# Designing a minibinder for ATP synthase subunit F

The target is ATP synthase subunit F from an unclassified Eubacteriales bacterium, possibly a single domain of the protein. Its binding site combines helices, strands and loops, with many hydrophobic side chains. The binder has 78 residues and meets the site with two helices.

Target sequence: MKSYLLCQKEATLLCMRLAGISGSIVSTPEETINMIEKLMTQNDVGIIMISENLTIQNRQYIMEKKLSQNKKLFIQIPEPEGVIHKDYITQQIGNSIGLKL

Starting binder: DSLAEQLRFLISLLAQLDAVEAEGEEIEKEIKEDKDDDDKEEKLKKVEEILSFLRSVRAAVAHAKDEVAIKLIEEENS

The predicted pose of the binder on its target:
Amino acid sequence: MKSYLLCQKEATLLCMRLAGISGSIVSTPEETINMIEKLMTQNDVGIIMISENLTIQNRQYIMEKKLSQNKKLFIQIPEPEGVIHKDYITQQIGNSIGLKL
Amino acid sequence: DSLAEQLRFLISLLAQLDAVEAEGEEIEKEIKEDKDDDDKEEKLKKVEEILSFLRSVRAAVAHAKDEVAIKLIEEENS
């Protein structure tokens, strides 16, 4: 079983990779829905993490998906307010835990 | 079966988030102890932003873990 992240900011994607979570940036409701539909067909994905703003923008669709099945768990996550870049600090954390960014 | 797999995965994810947070806190300590670093304030700001975000994610994952645990208990008692 693995998780997959949908978010709006590169900072979110970078920080979640430190925790070993892969993901994608999505911008429009259509992109978000298309990605969720793709993830719904992937049996090895058991947890879908979605940024708060994307959840609000697609509230009815996501609620419908939550209610129509119980194999995949949706988790709403925040996004950072500041700008986090790939730099020596994120590399130091990644190296210490055995992860390459 | 899927609830149990989700619960085990979420527990493992919390452990991973704890490890990443611990490494970030260690780096924060090292930056604070370096008196000759002209970039100290900027470095601390970056680490604090990463830690604040990771703690927020951990809270969301912990909440989800608790909800899955409750559902698993309810399923076992039905």

All structures and outcomes here come from computation, and none from a laboratory measurement. Each trial makes substitutions in the working design, the best binder so far, and is compared with it. Substitutions carry forward only when they produce a new working design.

## Trial 1: L17K and L54I

What happens when L17K adds a charge to helix 1 and L54I reshapes a side chain on helix 2?

Prediction: The modelled interaction gets much weaker. Binder K17 rests on target A19 as the leucine did, while I54 grazes target C15 and now A19. Binder Q6 loses target M1, and binder F53 loses target E79. These small shifts do not explain so large a drop, though the charge may suit its nonpolar neighbour poorly.

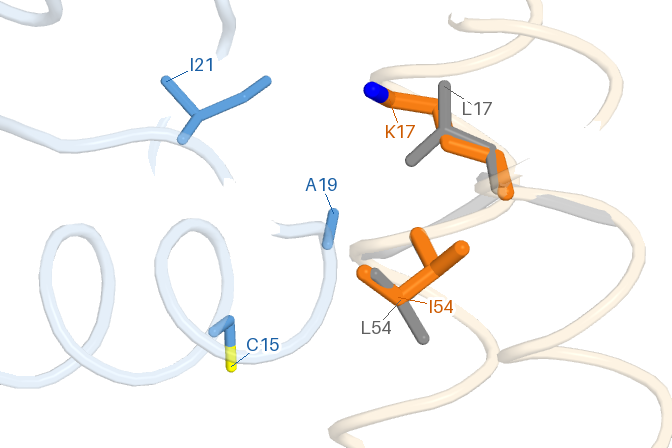
L17K and L54I near target C15, A19 and I21, with old side chains in gray, new ones in orange and target residues in blue. These views use one predicted model apiece and draw its polar contacts as dashes; the text goes by what most predictions agree on, which may be fewer bonds.

## Trial 2: Q6L, V47A and F53A

How does the binder fare with Q6L on helix 1 and V47A and F53A on helix 2?

Prediction: It is a far poorer predicted binder, with no reliable bound position. Previously, binder Q6 hydrogen-bonded to the backbone of target K71, V47 lay against target I89, and F53 covered target T12, C15, M16, E79 and P80. Leucine cannot form that bond and alanine offers little surface, so several losses may contribute.

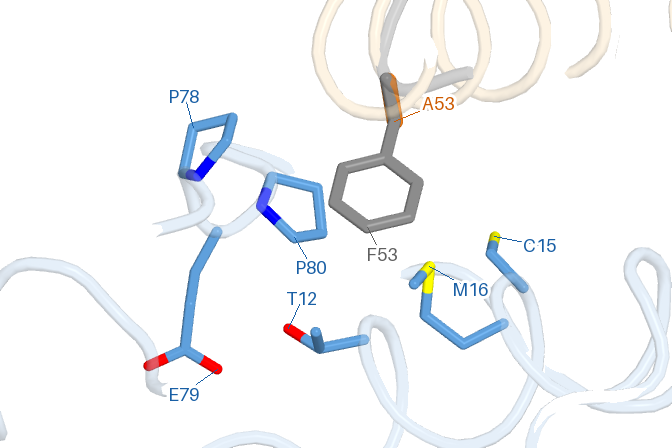
F53A, with the variant laid onto the earlier design's pose, beside target T12, C15, M16 and P80.

## Trial 3: E5F and F53M

What follows from E5F and F53M, which add one aromatic ring and remove another?

Prediction: The pair is predicted to weaken binding greatly. Binder F5, like the glutamate, only brushes target M1. Binder M53 keeps target T12, C15 and P80 and reaches I84, but gives up M16 and E79. Binder Q6 also loses its bond to target K71. A flexible chain may fill this patch less well than a flat ring.

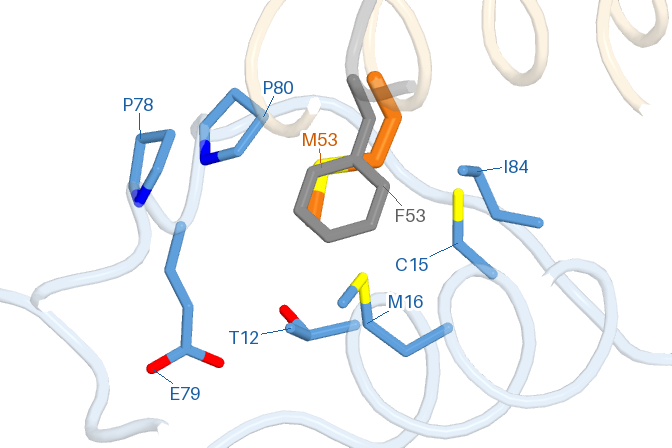
F53M among target T12, C15, M16, P80 and I84.

## Trial 4: Q16N and F53Q

How do the amide side chains introduced by Q16N and F53Q affect the complex?

Prediction: This variant is predicted to bind worse. The shorter binder N16 hardly reaches target A19, where glutamine packed. Binder Q53 meets target C15, P80 and I84 but leaves T12, M16 and E79. A polar amide is probably a poor replacement for the ring, although N16 may share the cost.

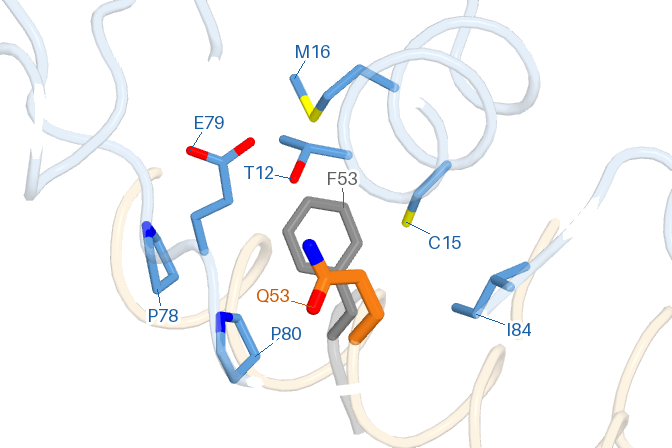
F53Q beside target T12, C15, M16, P80 and I84.

## Trial 5: F9T and E23A

What comes of shortening two helix 1 side chains with F9T and E23A?

Prediction: The modelled interaction gets stronger, and this becomes the working design. Binder F9 lay across target M1, K2, S3 and I47, whereas T9 keeps only I47. Binder A23 gives up the glutamate's hydrogen bond to target S96 and sits loosely by I93, S96 and I97. Elsewhere, binder E5 gains target M1 and binder V57 gains target P78. Smaller side chains may let the helices settle better, but neither substitution can be credited alone.

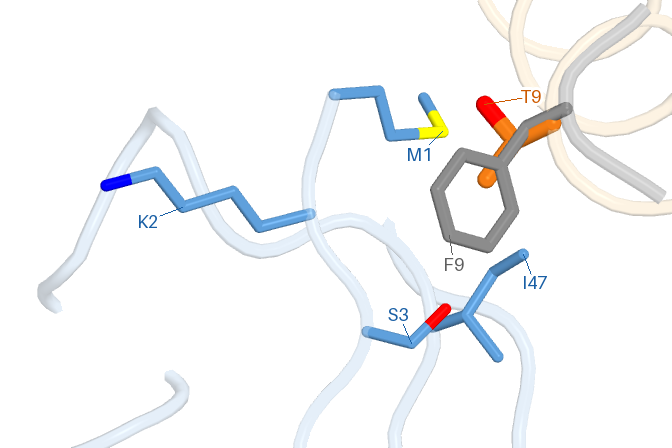
F9T near target M1, K2, S3 and I47.

## Trial 6: Q16L, L54F and A64L

What is the effect of adding hydrophobic surface through Q16L, L54F and A64L?

Prediction: The result is a poorer predicted binder. Binder L16 stays marginal at target A19. F54 turns a slight touch on target C15 into packing against C15, M16 and L18, and L64 adds target L73 to I75. However, binder Q6 loses target M1 and shifts its backbone bond from target K71 to N70, while binder L13 leaves target I21. The added bulk may displace helix 1.

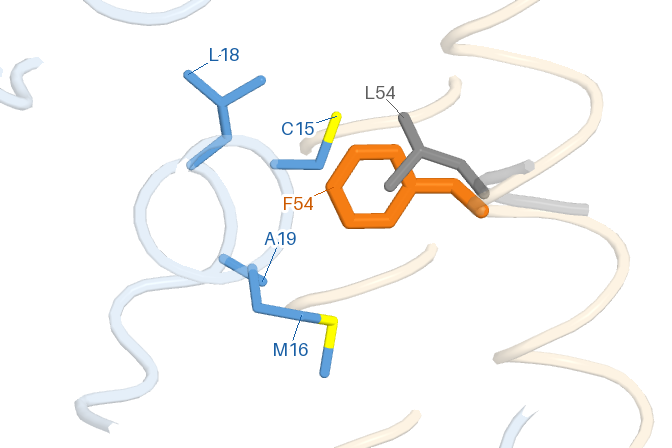
L54F beside target C15, M16, L18 and A19.

## Trial 7: G24I and I50Y

How does the design respond when G24I and I50Y enlarge a residue on each helix?

Prediction: Binding is predicted to weaken. Binder I24 presses on target I93, which glycine only approached, and Y50 keeps the isoleucine's partners, target C15, I84, T90 and I93. No contact is lost, so the cause is unclear; crowding around target I93 is one possibility.

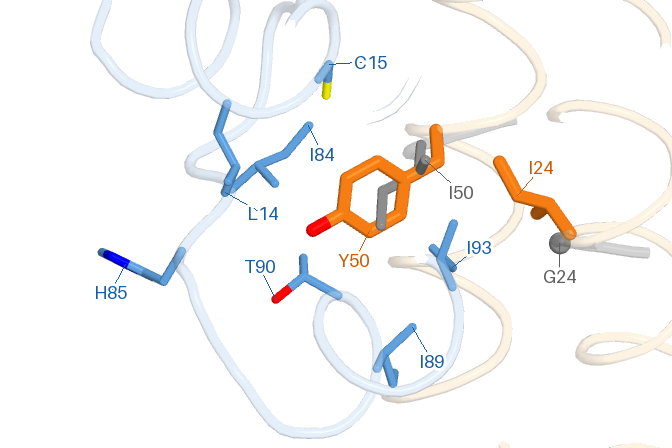
I50Y and G24I near target C15, I84, T90 and I93.

## Trial 8: V47A and S56G

What does trimming helix 2 with V47A and S56G do?

Prediction: The modelled interaction is about the same, so the working design stands. Binder A47 loosens the valine's hold on target I89, but binder I50 picks up that residue, perhaps compensating. Position 56 only skims target P78 either way. This suggests that V47A alone does not account for the drop in trial 2.

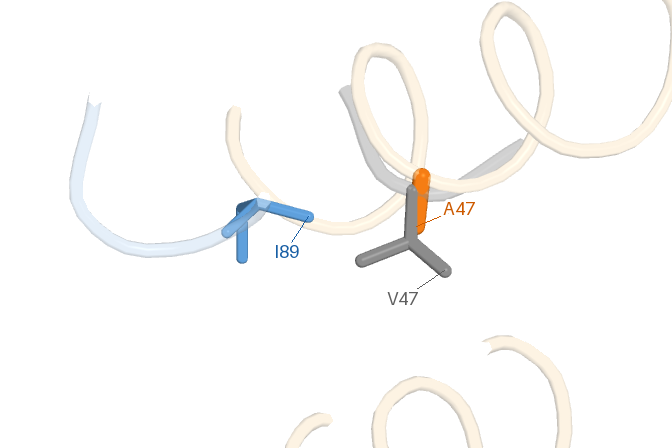
V47A next to target I89.

## Trial 9: K43W, L54V and A60Q

Where do K43W, L54V and A60Q, all on helix 2, leave the design?

Prediction: Predicted binding is essentially unchanged, and none is kept. Binder W43 lies on target I89 as lysine did, so the ring finds no new partner. V54 loses the leucine's faint contact with target C15, and Q60 merely brushes target I75, Q76 and P78. Small gains elsewhere, such as binder V57 on target I77, bring no net benefit.

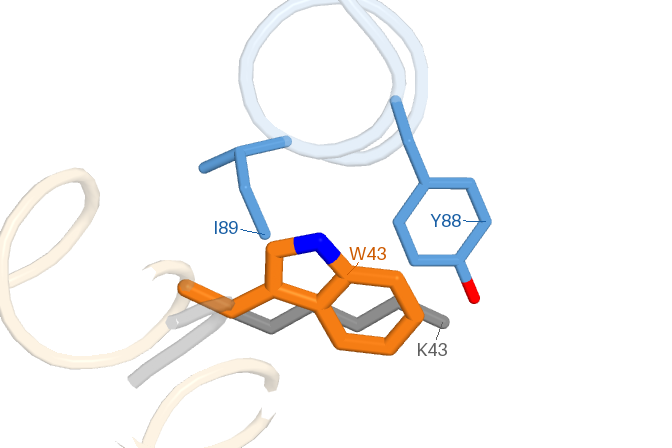
K43W beside target Y88 and I89.

## Trial 10: S2M, G24A and F53Q

What results from combining S2M and G24A on helix 1 with F53Q on helix 2?

Prediction: The modelled interaction gets weaker. Binder M2 trades the serine's hydrogen bond to the target N70 backbone for packing on K71, and A24 now rests on target I93. Binder Q53 retains only target C15 and P80. The missing ring is a likely contributor, as in trial 4, though the other substitutions may matter too.

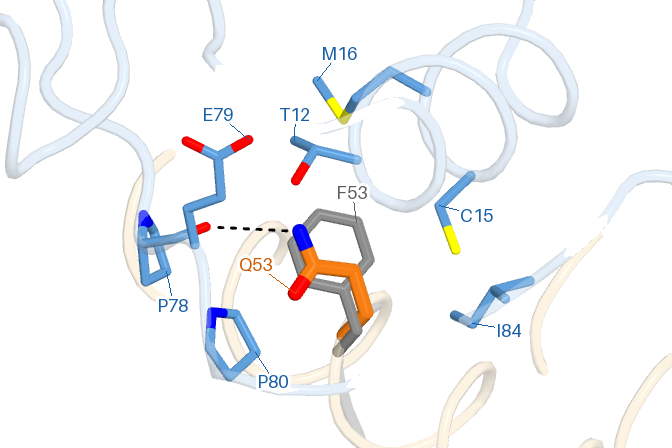
F53Q near target T12, C15, M16, E79 and P80.

## Trial 11: E49D and A64M

What happens when E49D shortens one helix 2 side chain and A64M lengthens another?

Prediction: The variant is predicted to bind about as well and is set aside. Binder D49 meets target G82 instead of I84, which binder F53 now reaches. M64 spans target L73 and I75, where alanine met only I75. Flexible methionine seems to fit against this strand without a clear advantage.

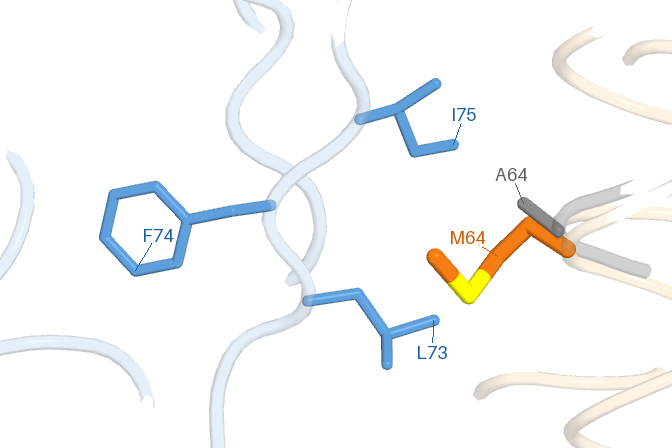
A64M beside target L73, F74 and I75.

## Trial 12: L13V and F53Q

How does L13V on helix 1 behave alongside F53Q?

Prediction: Together they make a poorer predicted binder. The shorter binder V13 keeps target I21 but loses M49. Binder Q53 hydrogen-bonds to target T12 and packs against C15 and P80, yet loses M16 and E79, and binder I50 loses target C15. The new bond apparently cannot make up for the lost nonpolar packing.

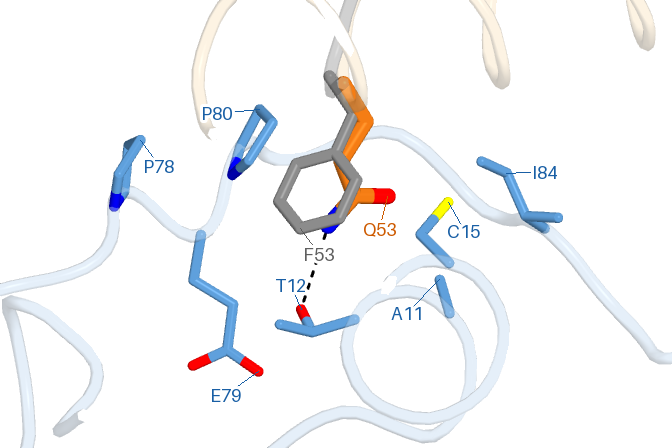
F53Q near target T12, C15 and P80.

## Trial 13: E49Q and I50K

What follows when E49Q and I50K make helix 2 more positive?

Prediction: The modelled interaction holds roughly steady, and the working design stays. Binder Q49 leaves target I84 and only grazes G82. Binder K50 gives up target I84 and I93 but packs on I89, forms a salt bridge with D87 and hydrogen-bonds to T90. Binder K46 loses its own bridge to target D87, so the new one looks like an exchange.

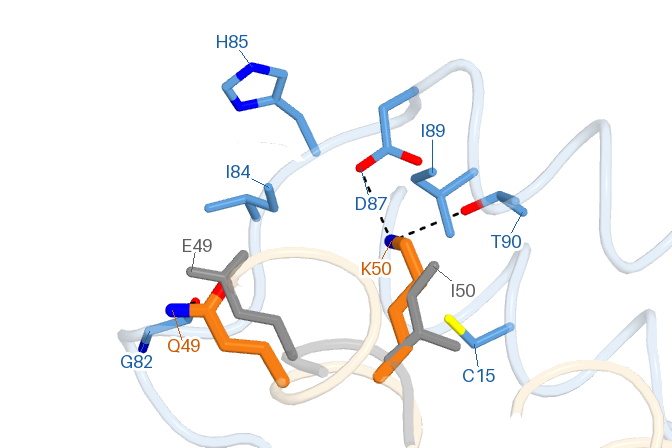
I50K and E49Q near target G82, I84, D87 and T90.

## Trial 14: L13Y and V57L

How do the larger side chains of L13Y and V57L fare?

Prediction: They leave predicted binding about level and are not carried forward. Binder Y13 keeps target I21 and M49 and adds a hydrogen bond to S3. L57 adds target I77 to M16 and P78. Binder I50, however, loses target C15 and I93 while gaining I89, which may offset these additions.

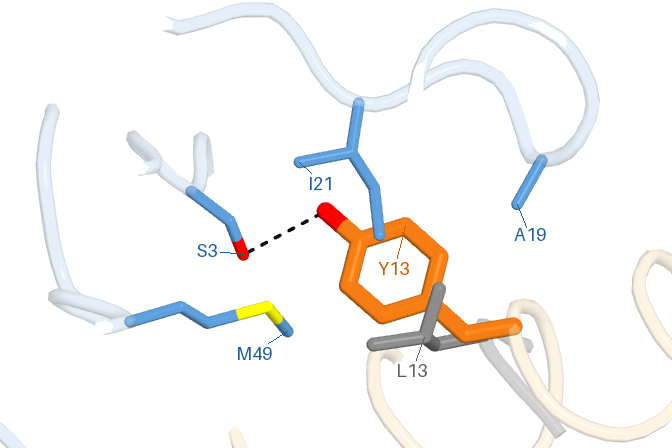
L13Y beside target S3, I21 and M49.

## Trial 15: L13K and I50R

What does a positive charge on each helix, from L13K and I50R, bring?

Prediction: There is little change in the modelled interaction, so neither is retained. Binder K13 keeps target I21, loses M49 and hydrogen-bonds to the G20 backbone. Binder R50 replaces the isoleucine's packing with a salt bridge to target D87 and a hydrogen bond to T90, while binder K46 again loses its bridge. Polar gains seem to balance the losses.

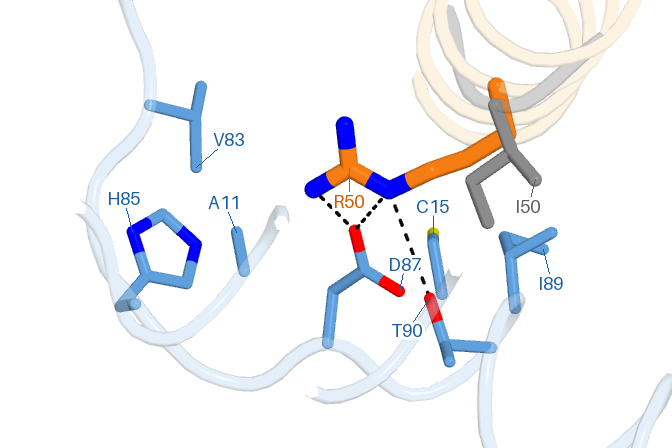
I50R near target C15, D87 and T90.

## Trial 16: A19S, G24P and I27V

How does helix 1 respond to A19S, G24P and I27V?

Prediction: The design is predicted to bind worse. Binder S19 loses the alanine's light touch on target I97, P24 packs against target I93, and V27 keeps I93 but loses target Q92. Binder L17 also leaves target A19. Proline may distort the helix; since isoleucine and alanine at position 24 also appear in weaker variants, the spot may simply be tight.

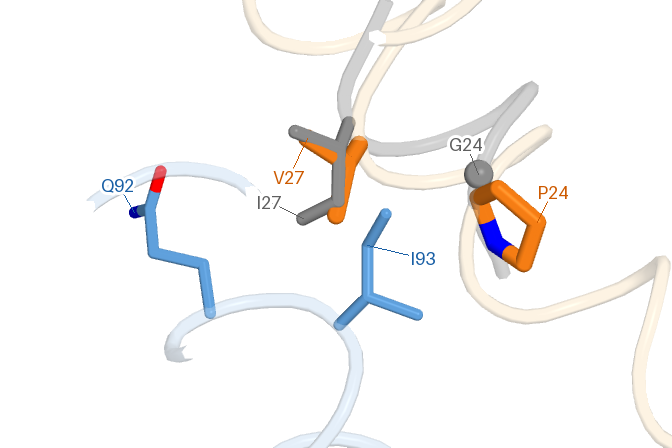
I27V and G24P beside target Q92 and I93.

## Trial 17: L10S, K46L and L54Y

What is the outcome of L10S on helix 1 with K46L and L54Y on helix 2?

Prediction: The set is predicted to strengthen binding and becomes the working design. Binder S10 largely withdraws from target I47 and L73. Binder L46 exchanges the salt bridge with target D87 for hydrophobic packing on I84 and I89. Y54 packs on target C15 and hydrogen-bonds to its backbone, which leucine, isoleucine, valine and phenylalanine side chains cannot do. Both new sets of contacts plausibly help, but no substitution is tested alone.

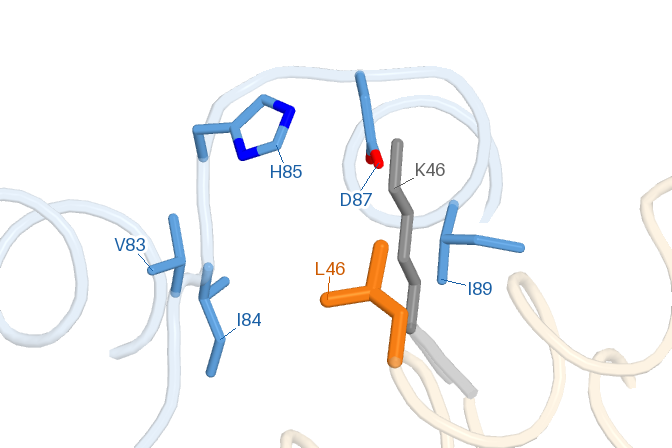
K46L near target I84, D87 and I89.

## Trial 18: S56L and A64L

What happens when S56L and A64L add leucines to helix 2?

Prediction: The modelled interaction gets far weaker. Binder L56 rests on target P78 as serine did, and L64 adds target L73 to I75. Binder Q6 loses its bond to target K71, T9 loses target K2, and F53 loses target E79. Trial 6 also pairs A64L with loss of the K71 bond, so branched leucine may fit less easily than methionine here, though S56L could contribute.

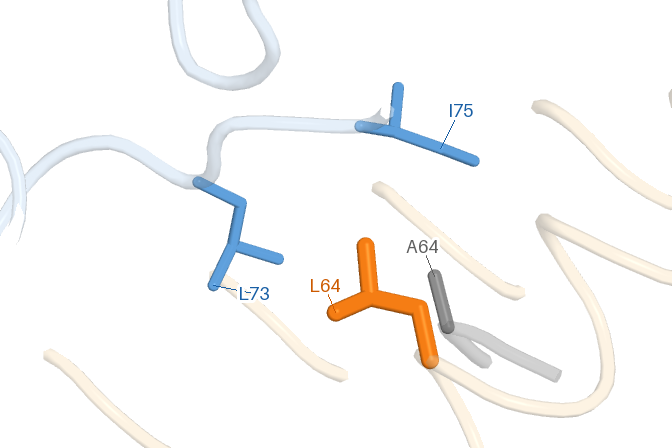
A64L beside target L73 and I75.

## The final design

The best design overall comes from trial 17 and carries F9T, L10S, E23A, K46L and L54Y. It is a better predicted binder than the start, with a confidently modelled interface.

Final binder: DSLAEQLRTSISLLAQLDAVEAAGEEIEKEIKEDKDDDDKEEKLKLVEEILSFYRSVRAAVAHAKDEVAIKLIEEENS

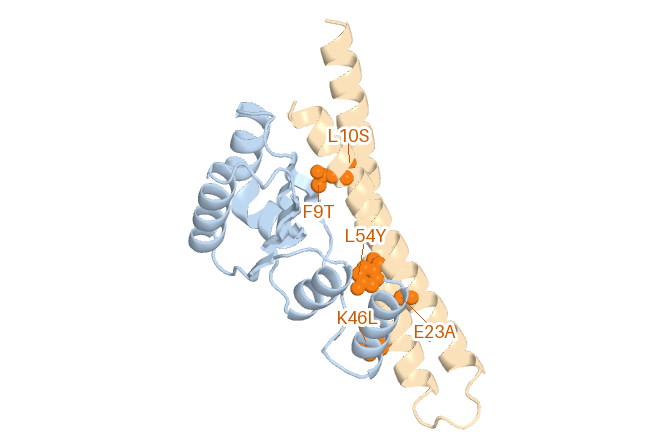
The whole final complex, with the target in pale blue, the binder in pale orange and side chains that differ from the start as orange spheres.

## What this target wants from a binder

The predictions most consistently favor phenylalanine at binder position 53, covering target T12, C15, M16, E79 and P80. Every variant replacing it is predicted to bind worse, although each has other substitutions too. Around it, they favor leucine at 46 against target I84 and I89, tyrosine at 54 reaching the target C15 backbone, and hydrophobic side chains at 50 and 57. Lysine or arginine at 50 is tolerated without a gain.

On helix 1, the favored design has small residues at 9, 10 and 23, glycine at 24, and L13 and I27 packing on target I21 and I93 respectively. It also keeps Q6 bonded to the target backbone at N70 and K71.

The predictions argue for caution with larger residues at binder position 24, leucine at 64 and the pairing of L17K with L54I. Extra contacts alone often bring no predicted benefit, so this target appears to favor side chains that fit without disturbing the rest of the interface.